Student: The target is a cupin domain-containing protein from Bacteroidota: MNVFHQLESTPEKEIFGGWFGRMIHGENMTISYFRAKAGSILPRHSHPHEQISTVLEGELELTIGEETRICRLGDVAVIPSNVEHQARALTDVRVMDVFAPVREDYR

The starting nanobody, numbered sequentially along its chain, is: QVQLQESGGGLVQAGGSLRLSCTVSGRTSGVKAMGWFRQAAGKGREFVAAMNLLSDTIYHTDSVKGRFTISKDSAKNTMYLQMNSLKPEDTAVYYCAHSDRRFLDVTDPSYWNWGQGTQVTVSS

Co-folded model of the target and the binder:
């Protein structure tokens, strides 16, 4: 396992229409750096992985359960295991997500 | 070479519940996702719910939020759609579907392989 990574040389994968991610996997967690163009929607979904999301650039409309917020640089959200969530890019966005356990489907 | 066997459709009054089942057989090792779509008379097929079998990620369309639940029983190779609080607008042919794609837009019908469908009719 390589322990040092350079993000910009990590392959970008389209995980959902309009959502492109670069993933780094450890033993117990995955970090993902996503980008999306304004208007992109990640439809409502849930997964067993706990997720922490932080906006690095732009404005992201994030719905977790029944609560919706517009998140910007420095806003951080914790998405508990199996809680439904949805995202809409209001502008071009960059978002960092941390998952535990590892997102095997992202490998 | 993957076969889908759907069951559980029928006639139900508004406010009622149904559980659809979809059993997968054949060469199932390539199945990465399963889901449900529906088609009302005169309309195109609409995404309802799906599950990524690698991550257990679950997707639902907004119109069924809080009412429909997708689940699996891996020992029986069966996926379920529990439909509660049914409305006349839910009347449609419901199709079980599978995909061998690991990364997919679950709402795009072109990525799915379809069962024959089962009729759900919700009367007022």
């Amino acid at each position: 396992m390589n322990v040092f990574h350079q993000l910009e040389s990590t392959p970008e994968k389209e995980i959902f229409g309009g959502w492109f991610g670069r993933m780094i996997h450890g033993e117990n967690m995955t970090i993902s750096y996503f980008r999306a163009k304004a208007g992109s929607i990640l439809p409502r979904h849930s997964h067993p992985h706990e997720q922490i999301s932080t906006v690095l650039e732009g404005e992201l409309e994030l719905t977790i359960g029944e609560e919706t917020r517009i998140c910007r640089l420095g806003d951080v959200a914790v998405i508990p295991s199996n809680v439904e969530h949805q995202a809409r890019a209001l502008t071009d966005v960059r978002v960092m997500d941390v998952f535990a356990p590892v997102r095997e489907d992202y490998r | 070479q993957v076969q889908l066997q759907e069951s559980g459709g029928g006639l139900v009054q508004a406010g009622g519940s149904l559980r659809l089942s979809c059993t997968v057989s054949g060469r199932t090792s390539g199945v990465k996702a399963m889901g449900w779509f529906r088609q009302a008379a005169g309309k195109g097929r609409e995404f309802v719910a799906a599950m990524n079998l690698l991550s257990d990620t679950i997707y639902h369309t907004d119109s069924v939020k809080g009412r429909f639940t997708i689940s699996k029983d891996s020992a029986k190779n069966t996926m379920y759609l529990q439909m509660n609080s049914l409305k006349p607008e839910d009347t449609a042919v419901y199709y079980c579907a599978h995909s061998d794609r690991r990364f997919l837009d679950v709402t795009d019908p072109s990525y799915w392989n379809w069962g024959q469908g089962t009729q759900v009719t919700v009367s007022s």

Tutor: All structures and changes in binding here are computed, and no experiment has checked them.

Student: What does the first round, Ser55Asp in the binder's CDR2, do?

Tutor: It comes out behind in the prediction. Ser55 lies against the target's Asp105 and hydrogen-bonds to it, whereas the variant has no reliable modelled placement. A second carboxylate there would plausibly be repelled.

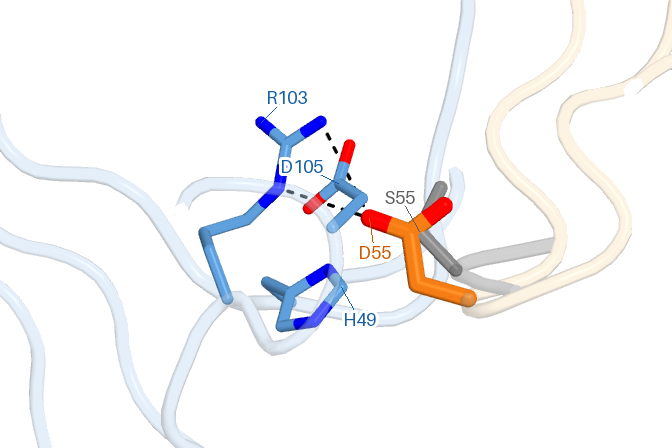
Ser55Asp near the target's His49, Arg103 and Asp105, with the old side chain gray, the new one orange and target residues blue. The close-ups each come from a single predicted structure, whose polar contacts are dashed; a bond that most other predictions lack is treated as absent in the text.

Student: What about the binder's own Asp105, in CDR3, with Asp105Arg?

Tutor: Predicted affinity decreases. The aspartate rests on the target's Phe16, but with arginine the complex becomes uncertain. A long, positive side chain may suit this spot poorly.

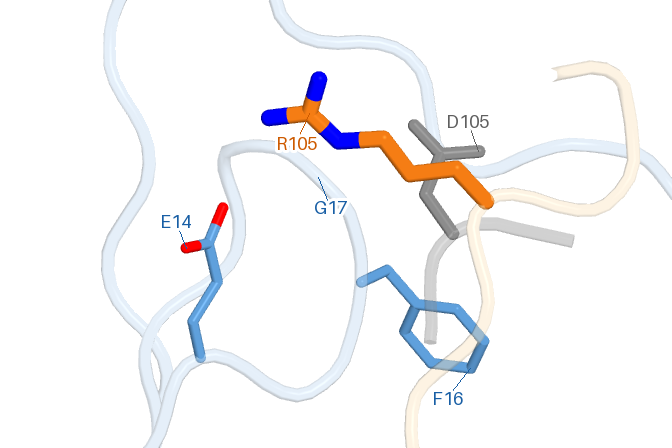
Asp105Arg with the target's Glu14, Phe16 and Gly17.

Student: And Tyr59Trp in CDR2?

Tutor: It is predicted to be harmless, with no gain. Tyrosine touches the target's Phe16 and His45; tryptophan keeps His45 and trades Phe16 for Pro43. A larger ring apparently fits too.

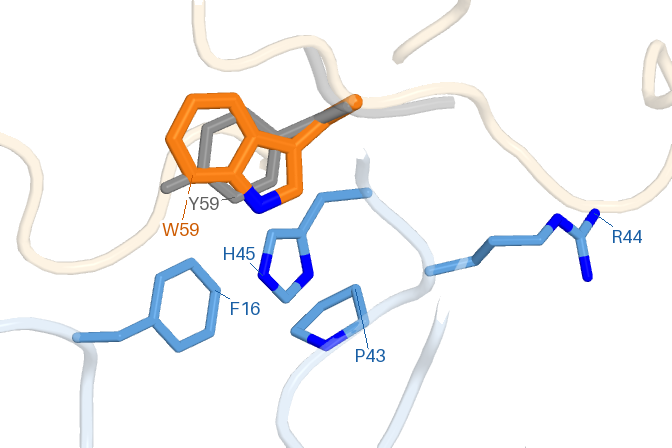
Tyr59Trp with the target's Phe16, Pro43, Arg44 and His45.

Student: How does Asp105Glu fare in the binder?

Tutor: The predicted effect is neutral. Contact with the target's Phe16 gives way to a hydrogen bond to its Gly17 backbone, perhaps an even exchange.

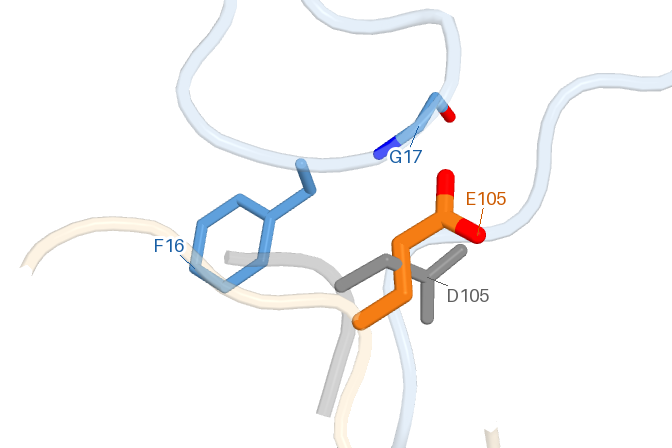
Asp105Glu with the target's Phe16 and Gly17.

Student: Suppose the substitution is Ser55Arg?

Tutor: The calculation disfavors it. Arginine might seem a natural partner for the target's Asp105, but serine's hydrogen bond is replaced by no dependable arrangement. With both charges faring badly, I suspect this site needs something small and neutral.

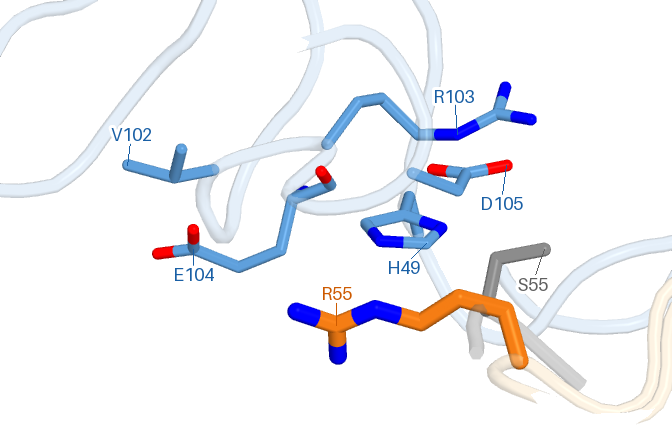
Ser55Arg with the target's His49, Val102, Arg103, Glu104 and Asp105.

Student: What about Ile58His and Tyr59Leu together in CDR2?

Tutor: The pair is predicted to be harmful. Ile58 makes a backbone-to-backbone hydrogen bond with the target's Ser46, and Tyr59 meets its Phe16 and His45. The variant cannot be placed with confidence. Losing the ring may matter, but either substitution could be responsible.

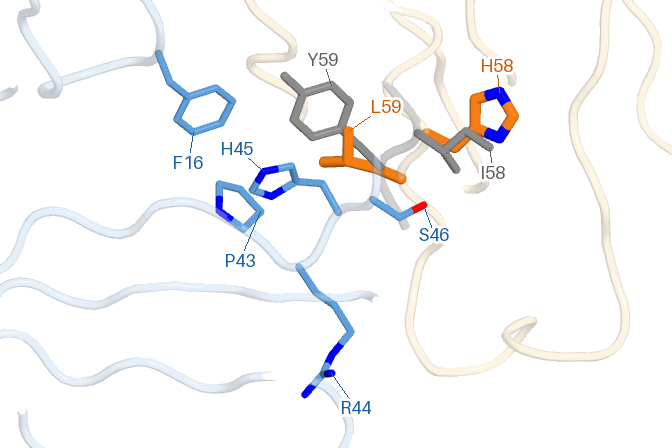
Ile58His and Tyr59Leu with the target's Phe16, Pro43, Arg44, His45 and Ser46.

Student: And Tyr59Phe alone?

Tutor: Predicted affinity is about unchanged. Phenylalanine keeps the contacts with the target's Phe16 and His45, so tyrosine's hydroxyl seems dispensable.

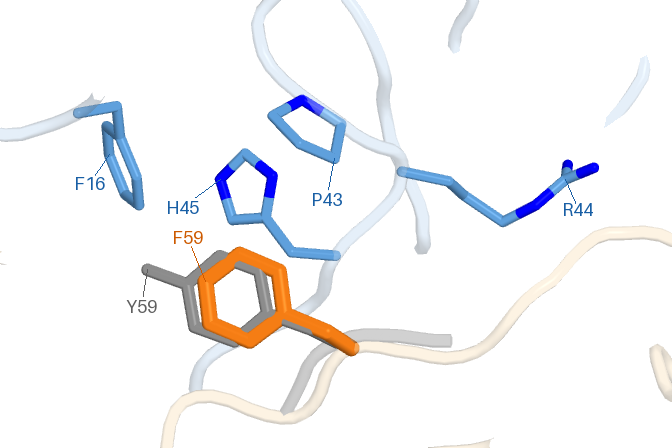
Tyr59Phe with the target's Phe16, Pro43, Arg44 and His45.

Student: What happens with Thr107Phe in CDR3?

Tutor: It comes out ahead in the prediction and becomes the best design so far. Threonine has no lasting contact, while phenylalanine settles against the target's Phe16 and Pro43. Covering those nonpolar rings probably outweighs two losses: the binder's Thr57 leaves the target's His47, and the binder's His60 stops hydrogen-bonding to the target's Glu84.

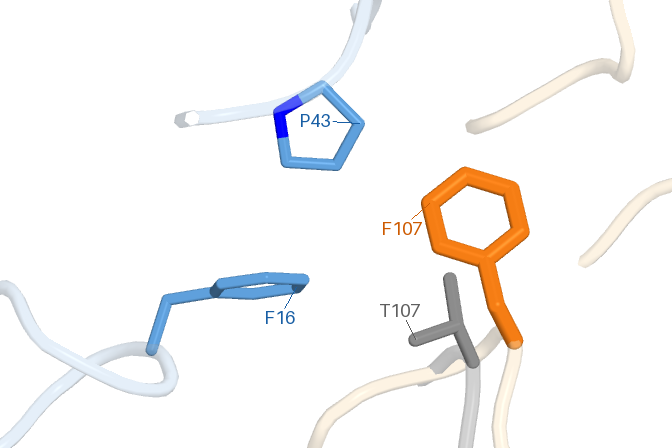
Thr107Phe with the target's Phe16 and Pro43.

Student: With that carried forward, what does Asn52Leu in CDR2 do?

Tutor: Predicted affinity increases, so it is kept too. Asparagine only grazes the target's Asp105, and leucine makes no consistent contact with the target, which leaves the gain unexplained.

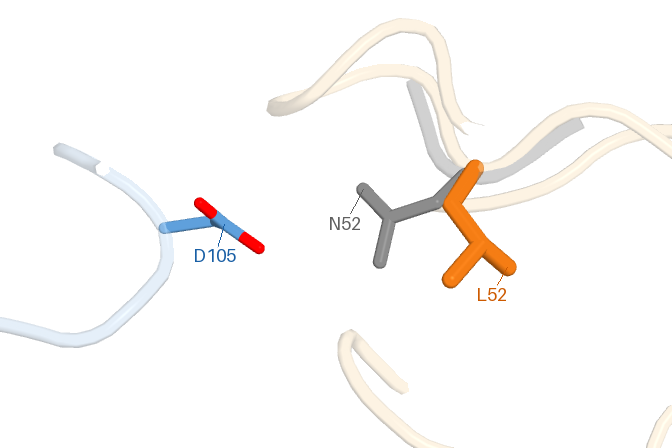
Asn52Leu with the target's Asp105.

Student: What of Leu104Pro with Tyr111Asn, both in CDR3?

Tutor: The calculation favors the pair, and both join the best design so far. Leucine and proline alike just brush the target's Phe16, and neither residue at 111 holds a contact. Elsewhere, the binder's Arg102 now leans on the target's Asp105, while the binder's Lys65 stops packing against the target's Arg44. Proline might stiffen the loop, but neither substitution can be credited alone.

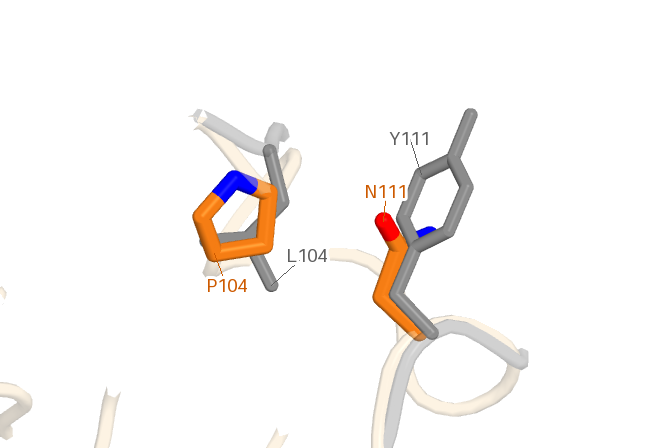
Leu104Pro and Tyr111Asn, with no target residue near enough to be drawn.

Student: How about Asp56Trp with Ile58Asn in CDR2?

Tutor: The predicted effect is strongly negative. Position 56 still touches the target's Pro48, and 58 keeps its backbone bond to the target's Ser46. The binder's Tyr59 gains the target's Pro43, but its Arg102 and Phe103 both lose their packing on the target's Asp105. That loosening may be the cost, though I cannot assign it to either substitution.

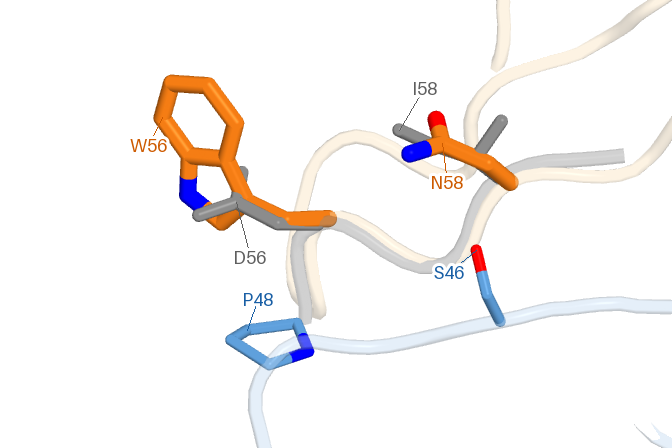
Asp56Trp and Ile58Asn with the target's Ser46 and Pro48.

Student: And Ser55Pro with Arg102Glu in CDR3?

Tutor: They come out far behind in the prediction. Both original residues lie against the target's Asp105, and Arg102 hydrogen-bonds to the backbone of the target's Asp105 and Arg107. No trustworthy complex emerges for the variant. Glutamate cannot donate those bonds and proline constrains the loop, so either could do harm.

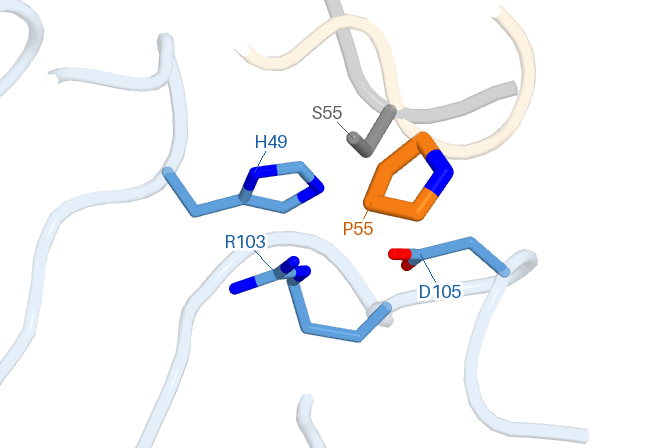
Ser55Pro, laid onto the earlier design's pose, with the target's His49, Arg103 and Asp105.

Student: What does the binder make of Thr57Tyr with Phe103Tyr?

Tutor: Predicted affinity decreases sharply. Thr57 sits on the target's His45, and Phe103 nestles among its Ile15, Asp105 and Tyr106. The variant's position is unresolved. Added bulk at 57 or a buried hydroxyl at 103 could be to blame.

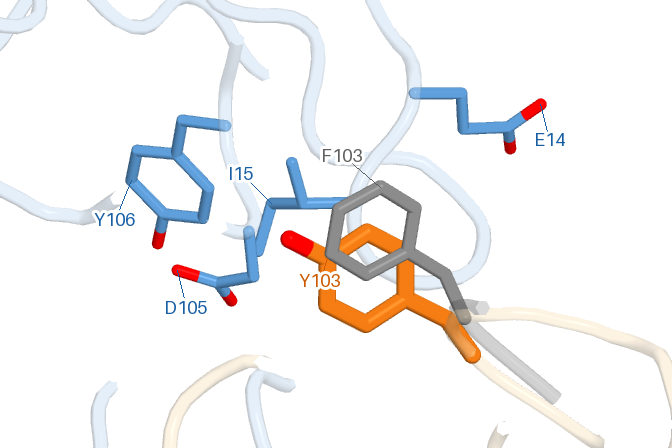
Phe103Tyr, laid onto the earlier design's pose, with the target's Glu14, Ile15, Asp105 and Tyr106.

Student: What if the substitution is Phe107Leu?

Tutor: It is strongly disfavored by the calculation. Leucine does not hold phenylalanine's contacts with the target's Phe16 and Pro43. The binder's Tyr59 picks up Pro43, but its Arg102 stops packing on the target's Asp105. Being hydrophobic is apparently not enough.

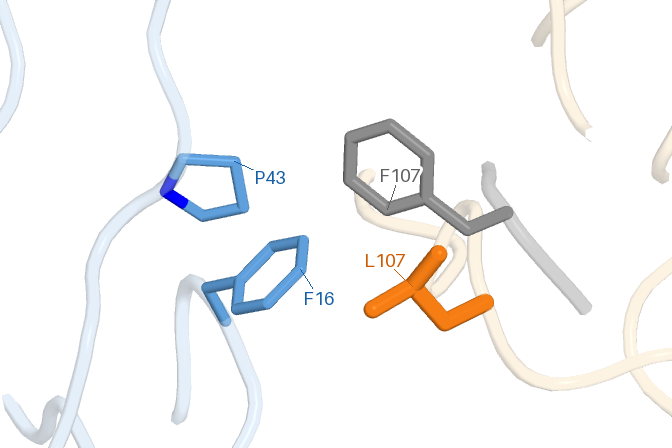
Phe107Leu with the target's Phe16 and Pro43.

Student: And Phe107Asn?

Tutor: It is predicted to be very harmful. The same contacts with the target's Phe16 and Pro43 vanish, as does Arg102's packing. The binder's Ser55 and His60 regain hydrogen bonds to the target's Asp105 and Glu84 respectively, without making up the loss. Taken with threonine and leucine, this suggests that position 107 needs a broad ring.

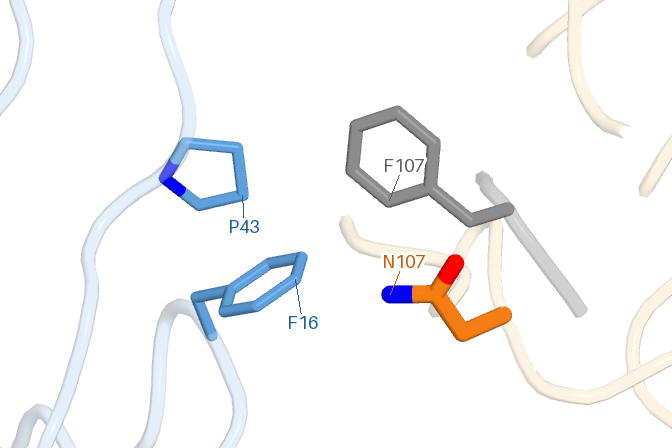
Phe107Asn with the target's Phe16 and Pro43.

Student: How does Asp105Met in the binder do?

Tutor: It falls far behind in the prediction. Aspartate now only skims the target's Phe16, whereas methionine packs against it, so the contacts do not account for the drop.

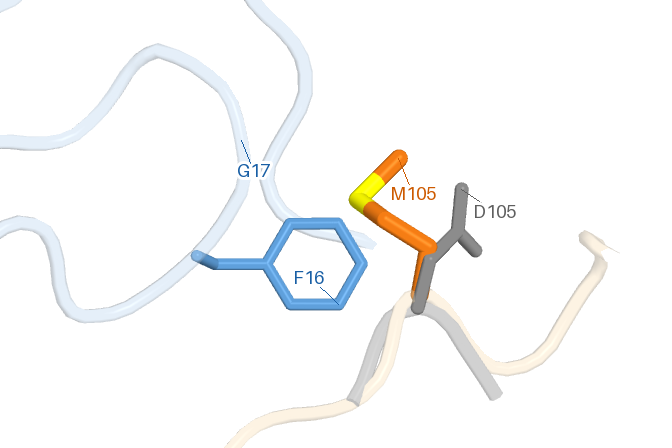
Asp105Met with the target's Phe16 and Gly17.

Student: And Asp105Asn at the same position?

Tutor: The calculation shows little difference, so aspartate stays. Asparagine also makes fuller contact with the target's Phe16. Since aspartate, glutamate and asparagine are tolerated while arginine and methionine are not, I infer a preference for an acid or a short amide.

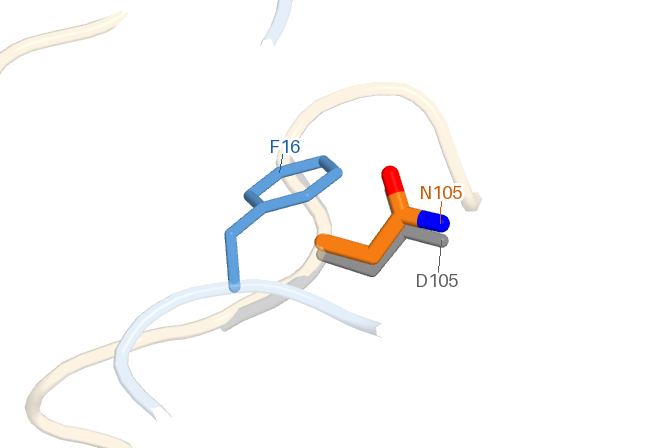
Asp105Asn with the target's Phe16.

Student: What about Leu54Phe with Asp56Asn in CDR2?

Tutor: Predicted affinity decreases greatly. Leucine touches the target's Asp105, and phenylalanine reaches its Glu104 as well. Position 56 stays on the target's Pro48, and the binder's Lys65 packs against the target's Arg44 again. A large ring beside acidic residues may be unwelcome, but the pair does not isolate a cause.

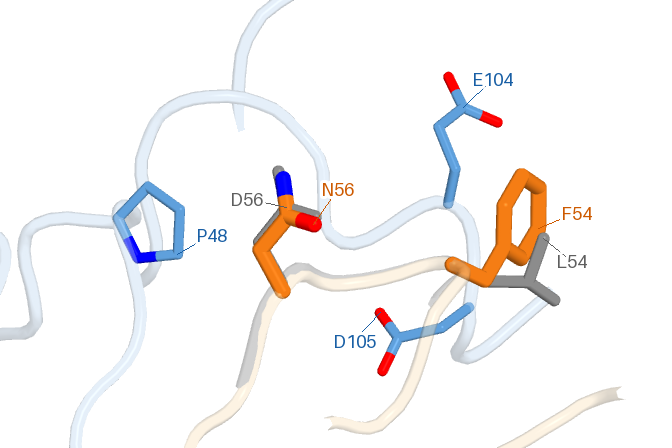
Leu54Phe and Asp56Asn with the target's Pro48, Glu104 and Asp105.

Student: And Asp56Leu with Ile58Leu?

Tutor: They come out level in the prediction and are not kept. Leu56 still meets the target's Pro48, and Leu58 preserves the backbone bond to its Ser46. The charge at 56 therefore seems unnecessary, at least in this pairing.

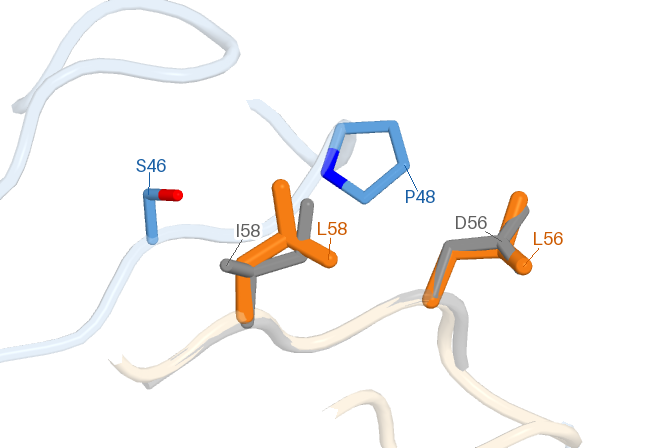
Asp56Leu and Ile58Leu with the target's Ser46 and Pro48.

Student: Which design is best overall?

Tutor: The one carrying Asn52Leu, Leu104Pro, Thr107Phe and Tyr111Asn. It comes out far ahead of the start in the prediction, with a confidently modelled interface: QVQLQESGGGLVQAGGSLRLSCTVSGRTSGVKAMGWFRQAAGKGREFVAAMLLLSDTIYHTDSVKGRFTISKDSAKNTMYLQMNSLKPEDTAVYYCAHSDRRFPDVFDPSNWNWGQGTQVTVSS

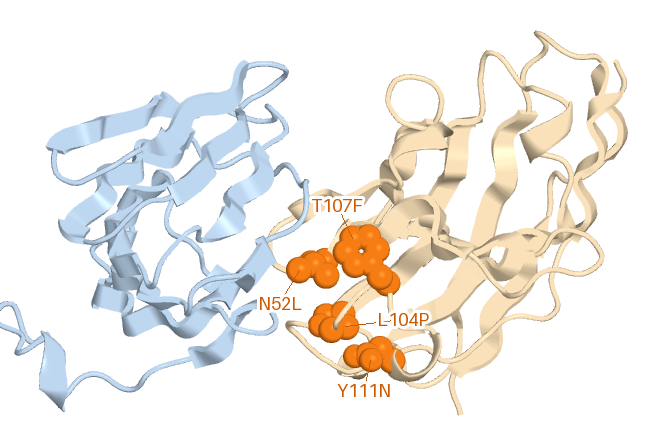
The whole final complex, with the target pale blue, the binder pale orange and side chains that differ from the start as orange spheres.

Student: So what does this target want from a binder?

Tutor: In CDR3, the predictions favor phenylalanine at 107, covering the target's Phe16 and Pro43. They also favor keeping Phe103 against the target's Ile15, Asp105 and Tyr106, and Arg102 bonded to the backbone of its Asp105 and Arg107, although those two were changed only in pairs. Binder position 105 accepts aspartate, glutamate or asparagine.

In CDR2, they favor a small serine at 55 beside the target's Asp105, and an aromatic ring at 59 on its His45. Leu54, Asp56 and Thr57 complete that surface, with Ile58 bonded to the target's Ser46 backbone. The framework's Asp62 forms a salt bridge with the target's Arg44, and its Lys65 with the target's Glu66 and Glu84, but neither was varied. Leu52 and the Pro104 and Asn111 pair are favored for reasons the contacts leave unclear.

The predictions argue against aspartate or arginine at binder position 55, arginine or methionine at 105, and giving up the ring at 107. Every pair that adds a large aromatic at 54, 56 or 57 also fares badly, though the blame there is uncertain.